Scientist: How does a small protein grip a surface where oily helical side chains sit beside charged arginines? It has to cover the first without stranding the second away from water or a partner. Our target is an EF-hand domain-containing protein, possibly just one domain of it, and the design is a 94-residue minibinder.

The target sequence: MAAGEQQSREYLERHGLPALLHRLAALLLYHRPERPRQFLIEALEAVRAARRGEAAMPGVLDEADAEAAFRMLDAAGRGFVTGRQCRAALTTLGLSTAELRVGDEEEVGLPAFKEEV

The starting binder: SEEEVIERAEEIAEEAIELLEEEFGDLFSEDDVEISVWDGEGNVVGFELFFSENSKIYPGLMIVFLNEDDGSALVIIYFIDEDGLLHDAVYHIN

Computed backbone of the complex, before any changes:
């Protein structure tokens, strides 16, 4: 890693920007909205409201975000994802996997997925 | 101009894709990545990344922050692998 790149990454980390960008990118990629700029504006407004204490931080996000992630992972429409996919989705959304009790090959349906997210 | 910024950002994006493919070559090949300008404002240009079905990677996002003084850029790339794990990469391109 070049020295300039590391200094830039450290600056972004110090101000919390990588975590915000990571979350916004995950939401955008899961939802794949027709109007990505408008989607990002709405997501940023939600984050601003949470940081002002006007609303909860949209960390886990809502059920629609969980459904979007499940829908992407279950592209074949089989009605389940694997425990590995569930763990990866939690990691992608910045959530802890320490309490997840499913095996990597275990099948996870949408209701259970929403409960874990 | 806006056109010049986008043209330079596309040059930067091509170099960034080469770096991405070197870092994540197990997940895709360079023939598998297409880009499209998604949006831009000032010296910041966003691209959608499309991977072929052979890559089994969902569409990604690239953000290019262009330095108009020297033409260098900070590039941030996000994509999601077939398991649903988000990967990121940050490159500085001169």
């Amino acid at each position: 890693m070049a020295a300039g790149e590391q200094q830039s990454r450290e600056y972004l980390e110090r101000h919390g920007l990588p975590a915000l960008l990571h979350r916004l990118a995950a939401l955008l990629l899961y939802h794949r909205p027709e109007r990505p700029r408008q989607f990002l504006i709405e997501a940023l407004e939600a984050v601003r409201a949470a940081r002002r204490g006007e609303a909860a931080m949209p960390g886990v996000l809502d059920e629609a975000d969980a459904e979007a992630a499940f829908r992407m992972l279950d592209a074949a429409g089989r009605g389940f994802v694997t425990g590995r996919q569930c763990r990866a989705a939690l990691t992608t959304l910045g959530l802890s996997t320490a309490e997840l009790r499913v095996g990597d090959e275990e099948e996870v349906g949408l209701p259970a997925f929403k409960e874990e997210v | 101009s806006e056109e010049e910024v986008i043209e330079r950002a596309e040059e930067i994006a091509e170099e960034a894709i080469e770096l991405l493919e070197e870092e994540f070559g197990d997940l895709f090949s360079e023939d598998d990545v297409e880009i499209s300008v998604w949006d831009g404002e000032g010296n910041v240009v966003g691209f959608e990344l499309f991977f072929s079905e052979n890559s089994k990677i969902y569409p990604g996002l690239m953000i290019v922050f262009l330095n108009e003084d020297d033409g260098s850029a900070l590039v941030i790339i996000y994509f999601i692998d077939e398991d649903g794990l988000l990967h990121d990469a940050v490159y500085h391109i001169n």

Colleague: All structures here are computed, and each change in binding reflects a model's assessment of the variant's interface, with nothing measured. The starting binder has no reliable placement on the target.

Scientist: What does P59Q do, in the binder's third strand?

Colleague: Predicted affinity is about the same. Neither version docks convincingly, so there are no contacts to compare, and the start remains the parent sequence.

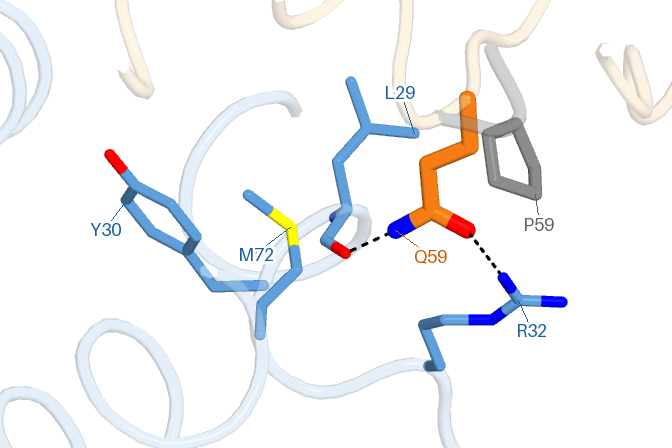
P59Q near target L29, Y30, R32 and M72, with the old side chain gray, the new one orange and target residues blue. Here and below, any dashes link polar atoms that lie close in one sampled model; some don't hold up in repeat predictions, and the text doesn't count them.

Scientist: And Y78L, in the fourth strand?

Colleague: The calculation disfavors it. An aromatic ring gives way to a smaller aliphatic group, but without a dependable pose the cause is unclear.

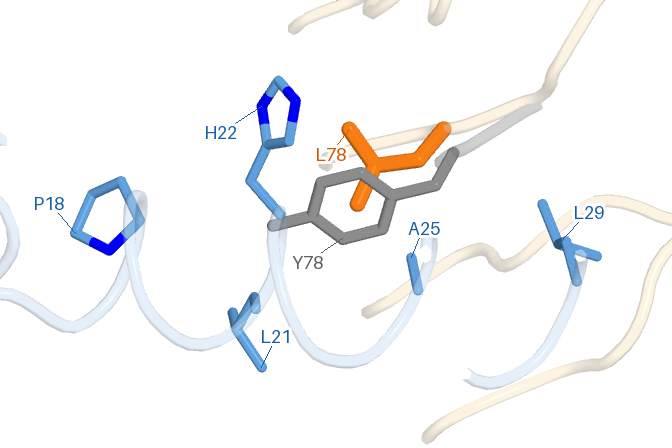
Y78L near target P18, L21, H22, A25 and L29.

Scientist: What about Y78L+L85E, adding an acid in the fifth strand?

Colleague: This candidate is also a poorer predicted binder than the parent sequence. Its placement is too uncertain to explain why.

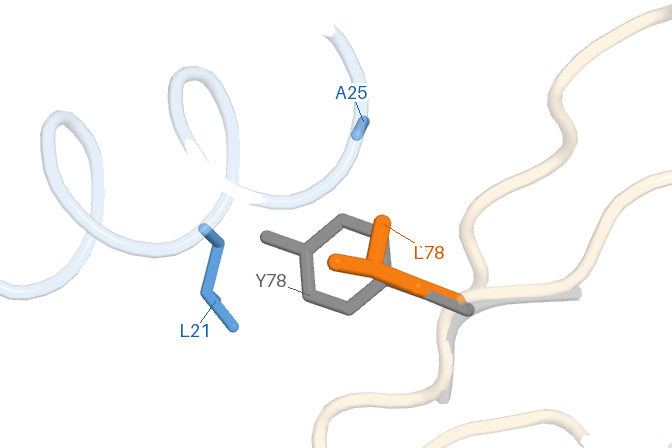
Y78L near target L21 and A25, with the old binder laid onto the new pose.

Scientist: How does G84F fare, in the fifth strand?

Colleague: The modelled interaction gets weaker. Phenylalanine adds bulk and restricts the backbone, though no trustworthy pose shows whether either matters.

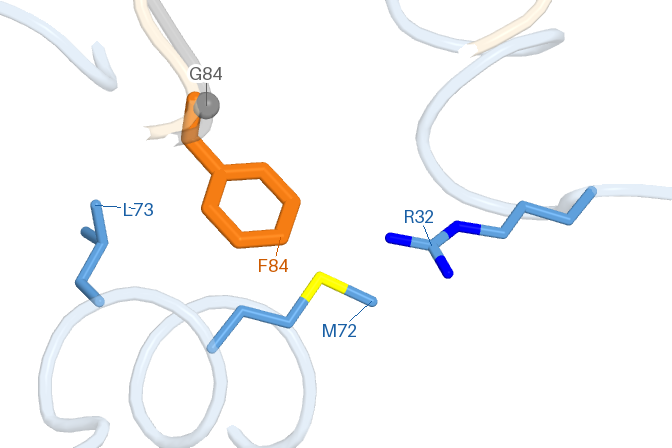
G84F near target R32, M72 and L73, with the old binder laid onto the new pose.

Scientist: And V90N, further along that strand?

Colleague: The prediction hardly moves with this polar replacement. Docking stays unresolved, and the parent sequence stands.

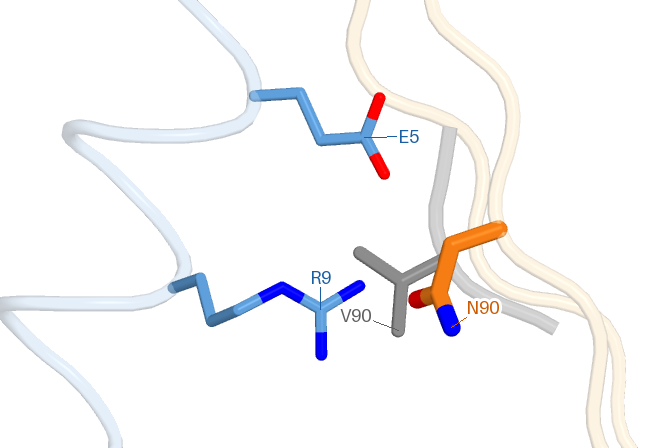
V90N near target E5 and R9.

Scientist: What happens with Y58L, in the third strand?

Colleague: Predicted affinity is higher, and this becomes the parent sequence. The binder now takes a defined position, yet its L58 makes no consistent target contact. Removing the bulky tyrosine may let the surrounding surface settle, but that is an inference.

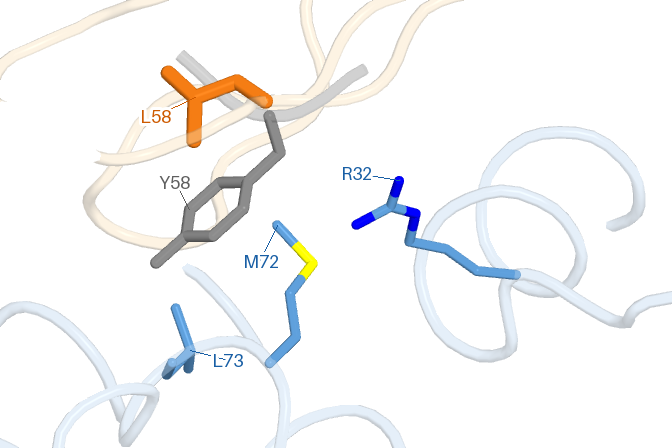
Y58L near target R32, M72 and L73.

Scientist: On that background, what about E48A+L85E?

Colleague: It is disfavored by the calculation, and the placement becomes uncertain again. In the parent sequence, second-strand E48 has no regular partner, while L85 rests against target T91. A charge may suit that contact badly, but the mutations aren't separated.

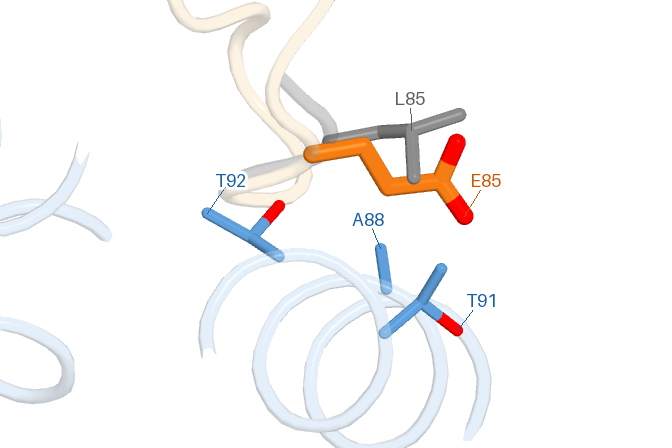
L85E near target A88, T91 and T92, with the variant laid onto the earlier pose.

Scientist: And P59R+L85Q?

Colleague: The modelled interaction gets far stronger, and both mutations carry forward. Binder P59 lay against target L29 and M72. Arginine keeps those contacts and hydrogen-bonds to the backbone of target L29 and Y30, despite lying against the similarly charged target R32. Binder W38 also engages target R32 and P33.

Meanwhile, binder Q85 only grazes target A88 and T92, giving up T91, and binder G84 and L86 lose their backbone hydrogen bonds to the target. Arginine looks the likelier source of the gain, though this pair cannot establish that.

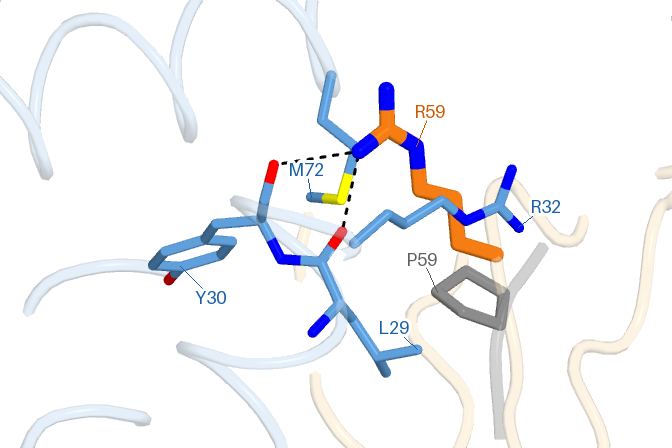
P59R near target L29, Y30, R32 and M72.

Scientist: What does G46L do, in the second strand?

Colleague: Predicted binding is essentially unchanged, so the parent sequence stays. Leucine reaches target P36 where glycine had no lasting contact, but an added contact need not bring an advantage.

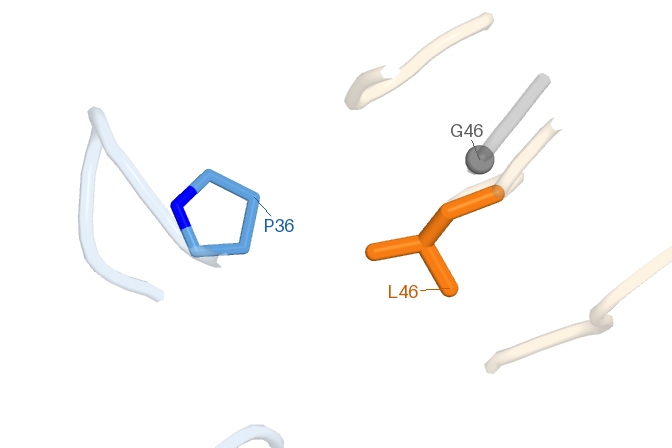
G46L near target P36.

Scientist: How about L58K+G84R?

Colleague: That is a far poorer predicted binder, with no reliable pose. In the parent sequence, L58 now lies against target M72 and L73, and G84 skims target L73, A88, A89 and T92. Long, charged side chains plausibly fit this largely nonpolar patch badly, though either mutation could be responsible.

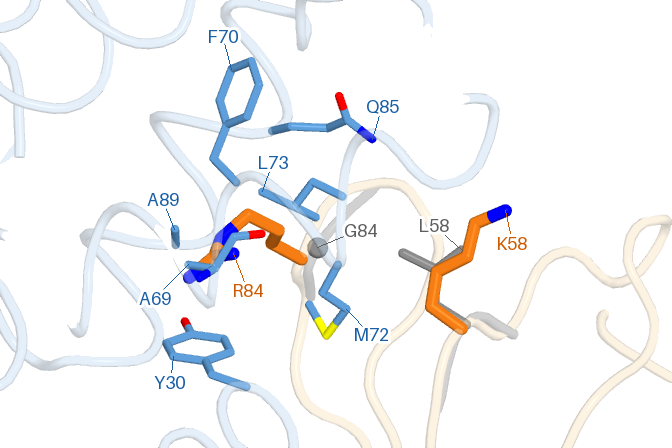
L58K+G84R near target Y30, M72, L73, Q85 and A89, with the variant laid onto the earlier pose.

Scientist: And G84N alone?

Colleague: Predicted affinity is much lower. Where glycine made only glancing contact, asparagine meets target L73 and A89, hydrogen-bonds to target Y30, and bonds through its backbone to target T92. Those contacts don't explain the loss. Since phenylalanine was also disfavored, this position may need glycine's small size or backbone freedom.

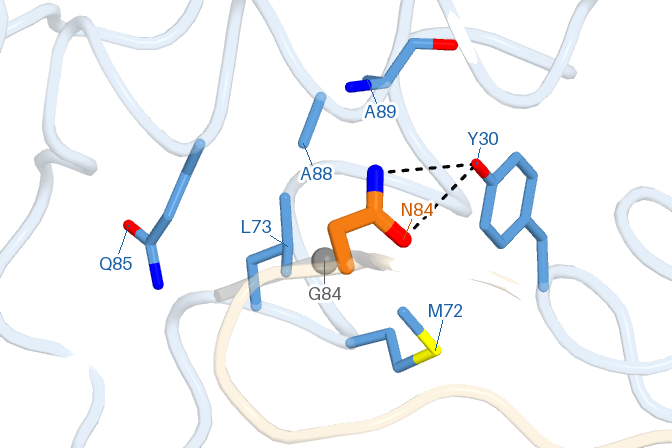
G84N near target Y30, M72, L73, Q85, A88 and A89.

Scientist: What comes of G46L+Q85L?

Colleague: The calculation favors it, making it the new parent sequence. Binder L46 covers target P36, and the restored L85 trades glutamine's light touch for packing against target T91. The backbones of binder G84 and L86 again hydrogen-bond to target T92. Because G46L alone made little difference, leucine at 85 probably drives the gain, perhaps by seating its strand better.

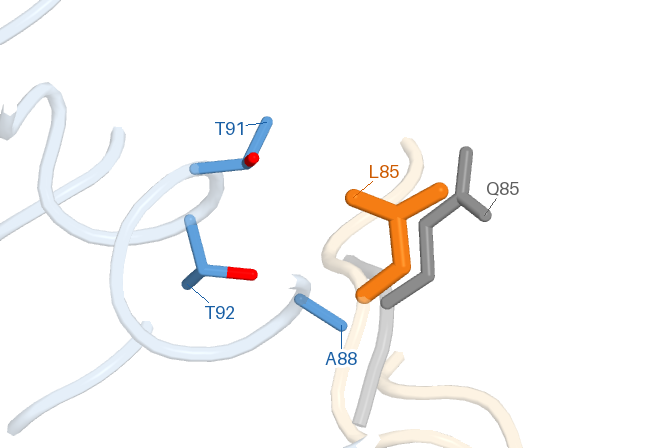
Q85L near target A88, T91 and T92.

Scientist: What about L61K+D83L?

Colleague: The modelled interaction gets far weaker, and the docking is no longer dependable. Binder L61, in the third strand, had nestled against target L28 and L29, and loop residue D83 against target R84. Putting a charge among leucines and removing an acid beside an arginine could both be costly.

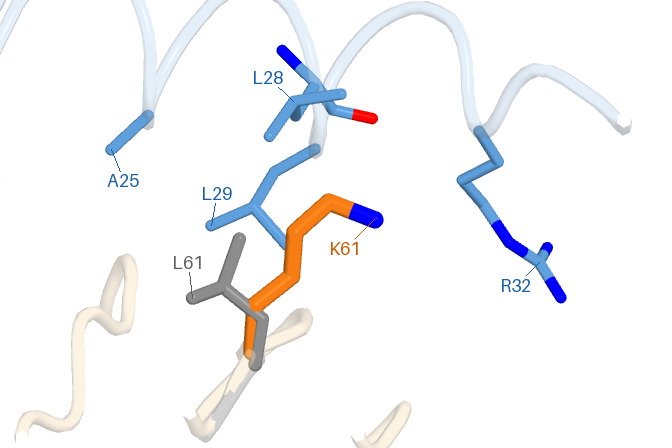
L61K near target A25, L28, L29 and R32, with the variant laid onto the earlier pose.

Scientist: And R59I?

Colleague: Predicted affinity is lower. Isoleucine still touches target L29 and R32, but its side chain cannot make arginine's hydrogen bonds, and both it and binder L58 lose target M72. New backbone bonds from binder E41 and V44 to target R37 apparently don't compensate.

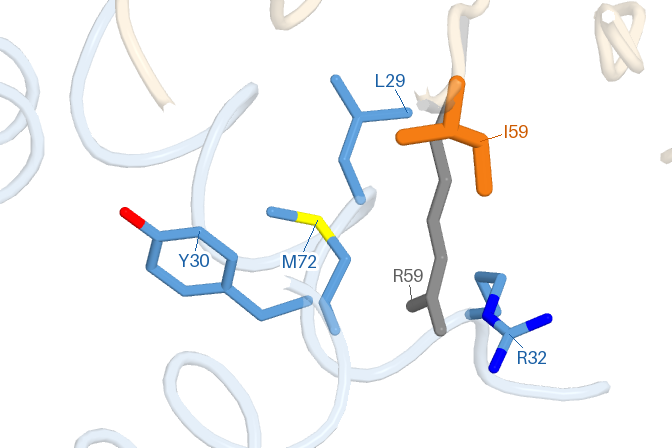
R59I near target L29, Y30, R32 and M72.

Scientist: How does W38G fare, in the first strand?

Colleague: It makes a poorer predicted binder. Tryptophan spans target L28, R32, P33 and P36 and donates a hydrogen bond to the P33 backbone. Glycine keeps none of that. Some contacts form elsewhere, but others go, including binder L61 with target L29, suggesting the ring helps position the wider interface.

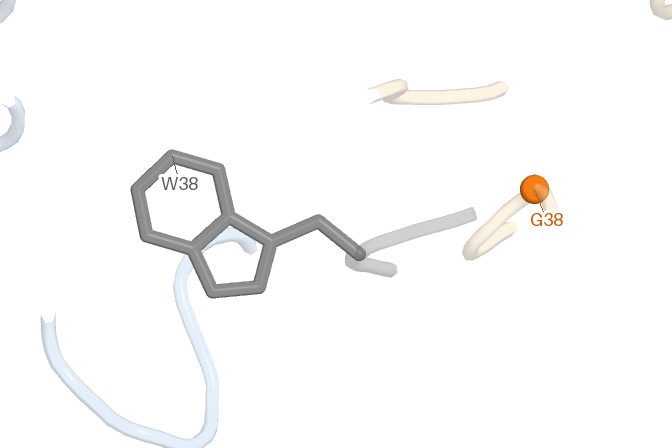
W38G, with the old binder laid onto the new pose and no target residue close enough to draw.

Scientist: And L86V, in the fifth strand?

Colleague: The calculation disfavors it. Valine keeps leucine's contacts with target H22 and T92, including the backbone hydrogen bond, and adds target A26. The contacts offer no clear explanation, though the shorter, beta-branched shape may fit less well.

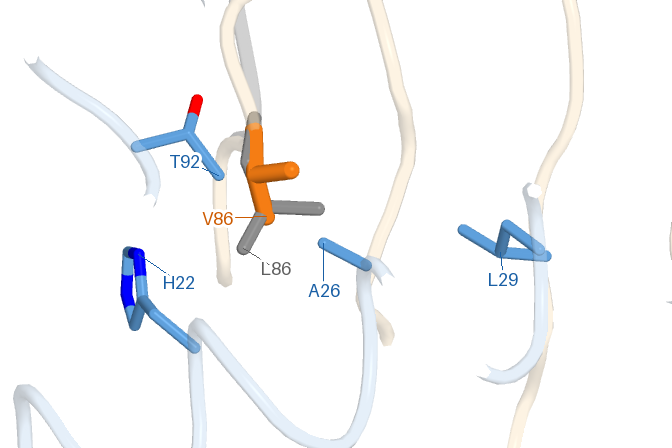
L86V near target H22, A26, L29 and T92.

Scientist: What does E48L+R59K do?

Colleague: The modelled interaction weakens. Leucine loses the salt bridge that binder E48 now makes with target R32. Lysine keeps a positive charge near that arginine without binder R59's hydrogen bonds or packing. The pose shifts, with binder W38 losing contacts and binder F47 meeting target L40 and L44. Neither mutation can take the blame alone.

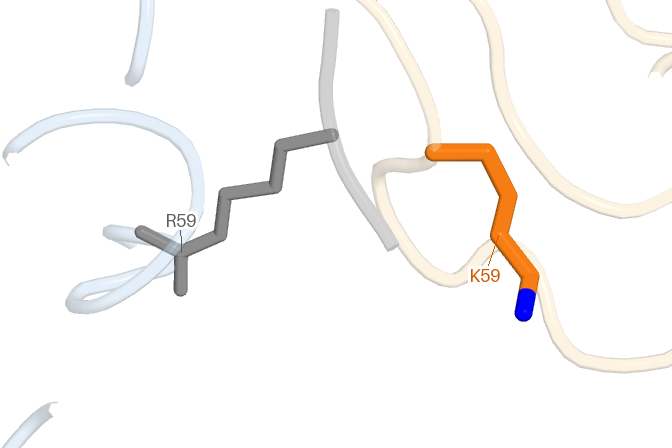
R59K, with the old binder laid onto the new pose and no target residue close enough to draw.

Scientist: What about Y78I+I80G, both in the fourth strand?

Colleague: Predicted affinity is far lower. Binder Y78 covered target H22 and A25, whereas isoleucine keeps only A25. Binder I80 lay against target L29, Y30 and M72, whereas glycine merely brushes L29. Binder D39 also loses its salt bridge to target R37. Together, the smaller residues probably leave the interface underfilled.

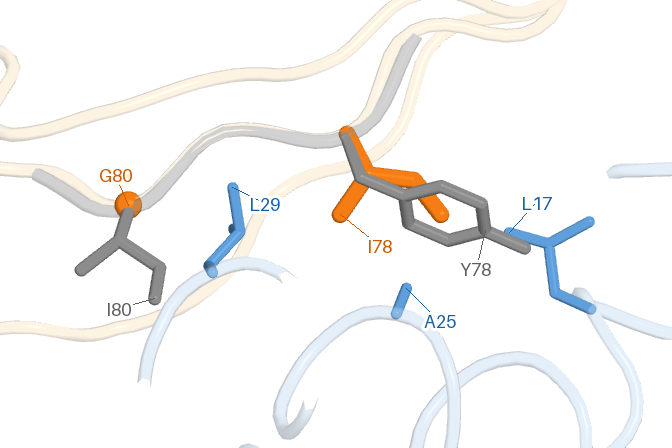
Y78I+I80G near target L17, A25 and L29, with the old binder laid onto the new pose.

Scientist: And E48R+F50D, both in the second strand?

Colleague: The calculation shows no real preference, so the parent sequence stays. Binder R48 replaces the salt bridge to target R32 with contact between like charges. However, binder D50 forms its own bridge to that arginine, which phenylalanine scarcely reached. The acid's role seems to move along the strand, so the effects may cancel.

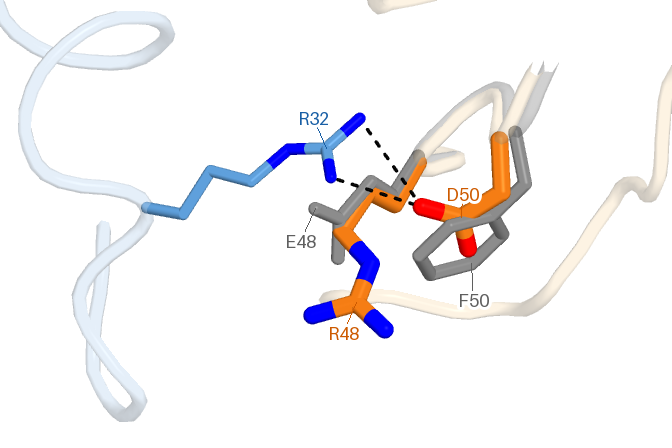
E48R+F50D near target R32.

Scientist: Which candidate ranks highest overall?

Colleague: The one carrying G46L+Y58L+P59R, with its original leucine at 85. It is a far better predicted binder than the start, and its interface is modelled with confidence.

Its sequence: SEEEVIERAEEIAEEAIELLEEEFGDLFSEDDVEISVWDGEGNVVLFELFFSENSKILRGLMIVFLNEDDGSALVIIYFIDEDGLLHDAVYHIN

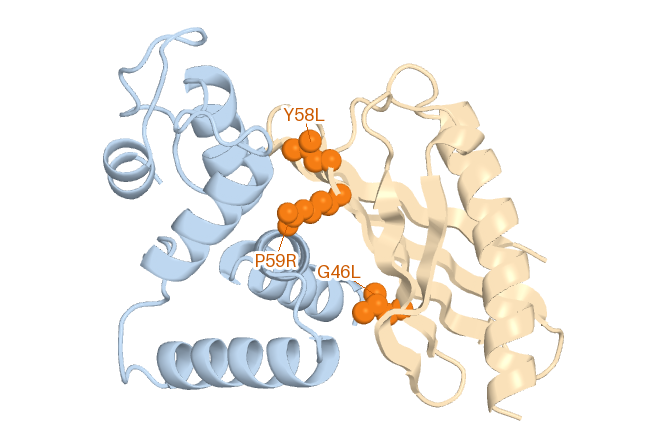
The whole final complex, with the target pale blue, the binder pale orange and side chains that differ from the start as orange spheres.

Scientist: So what does this target want from a binder?

Colleague: The predictions favor strands that lay nonpolar side chains across its helices. Binder L58, L61 and I80 together cover target L28, L29, Y30 and M72, while binder Y78 sets a ring against target H22 and A25. Leucines at binder 85 and 86 meet target T91 and T92, with glycine at 84 and backbone hydrogen bonds to that same T92.

They also favor large side chains that both pack and hydrogen-bond to the target's backbone: tryptophan at binder 38 and arginine at 59. Acids answer the target's arginines, with binder D39 and E41 facing target R37, and binder E48, or perhaps an aspartate at 50, facing target R32. Leucine at binder 46 appears optional.

The calculation argues against enlarging binder G84, stripping W38, shortening L86, keeping tyrosine at 58 or exchanging R59 for isoleucine. Less certainly, because the evidence comes from paired mutations, it disfavors charges at binder 58, 61 and 85, and shrinking 78 and 80 together.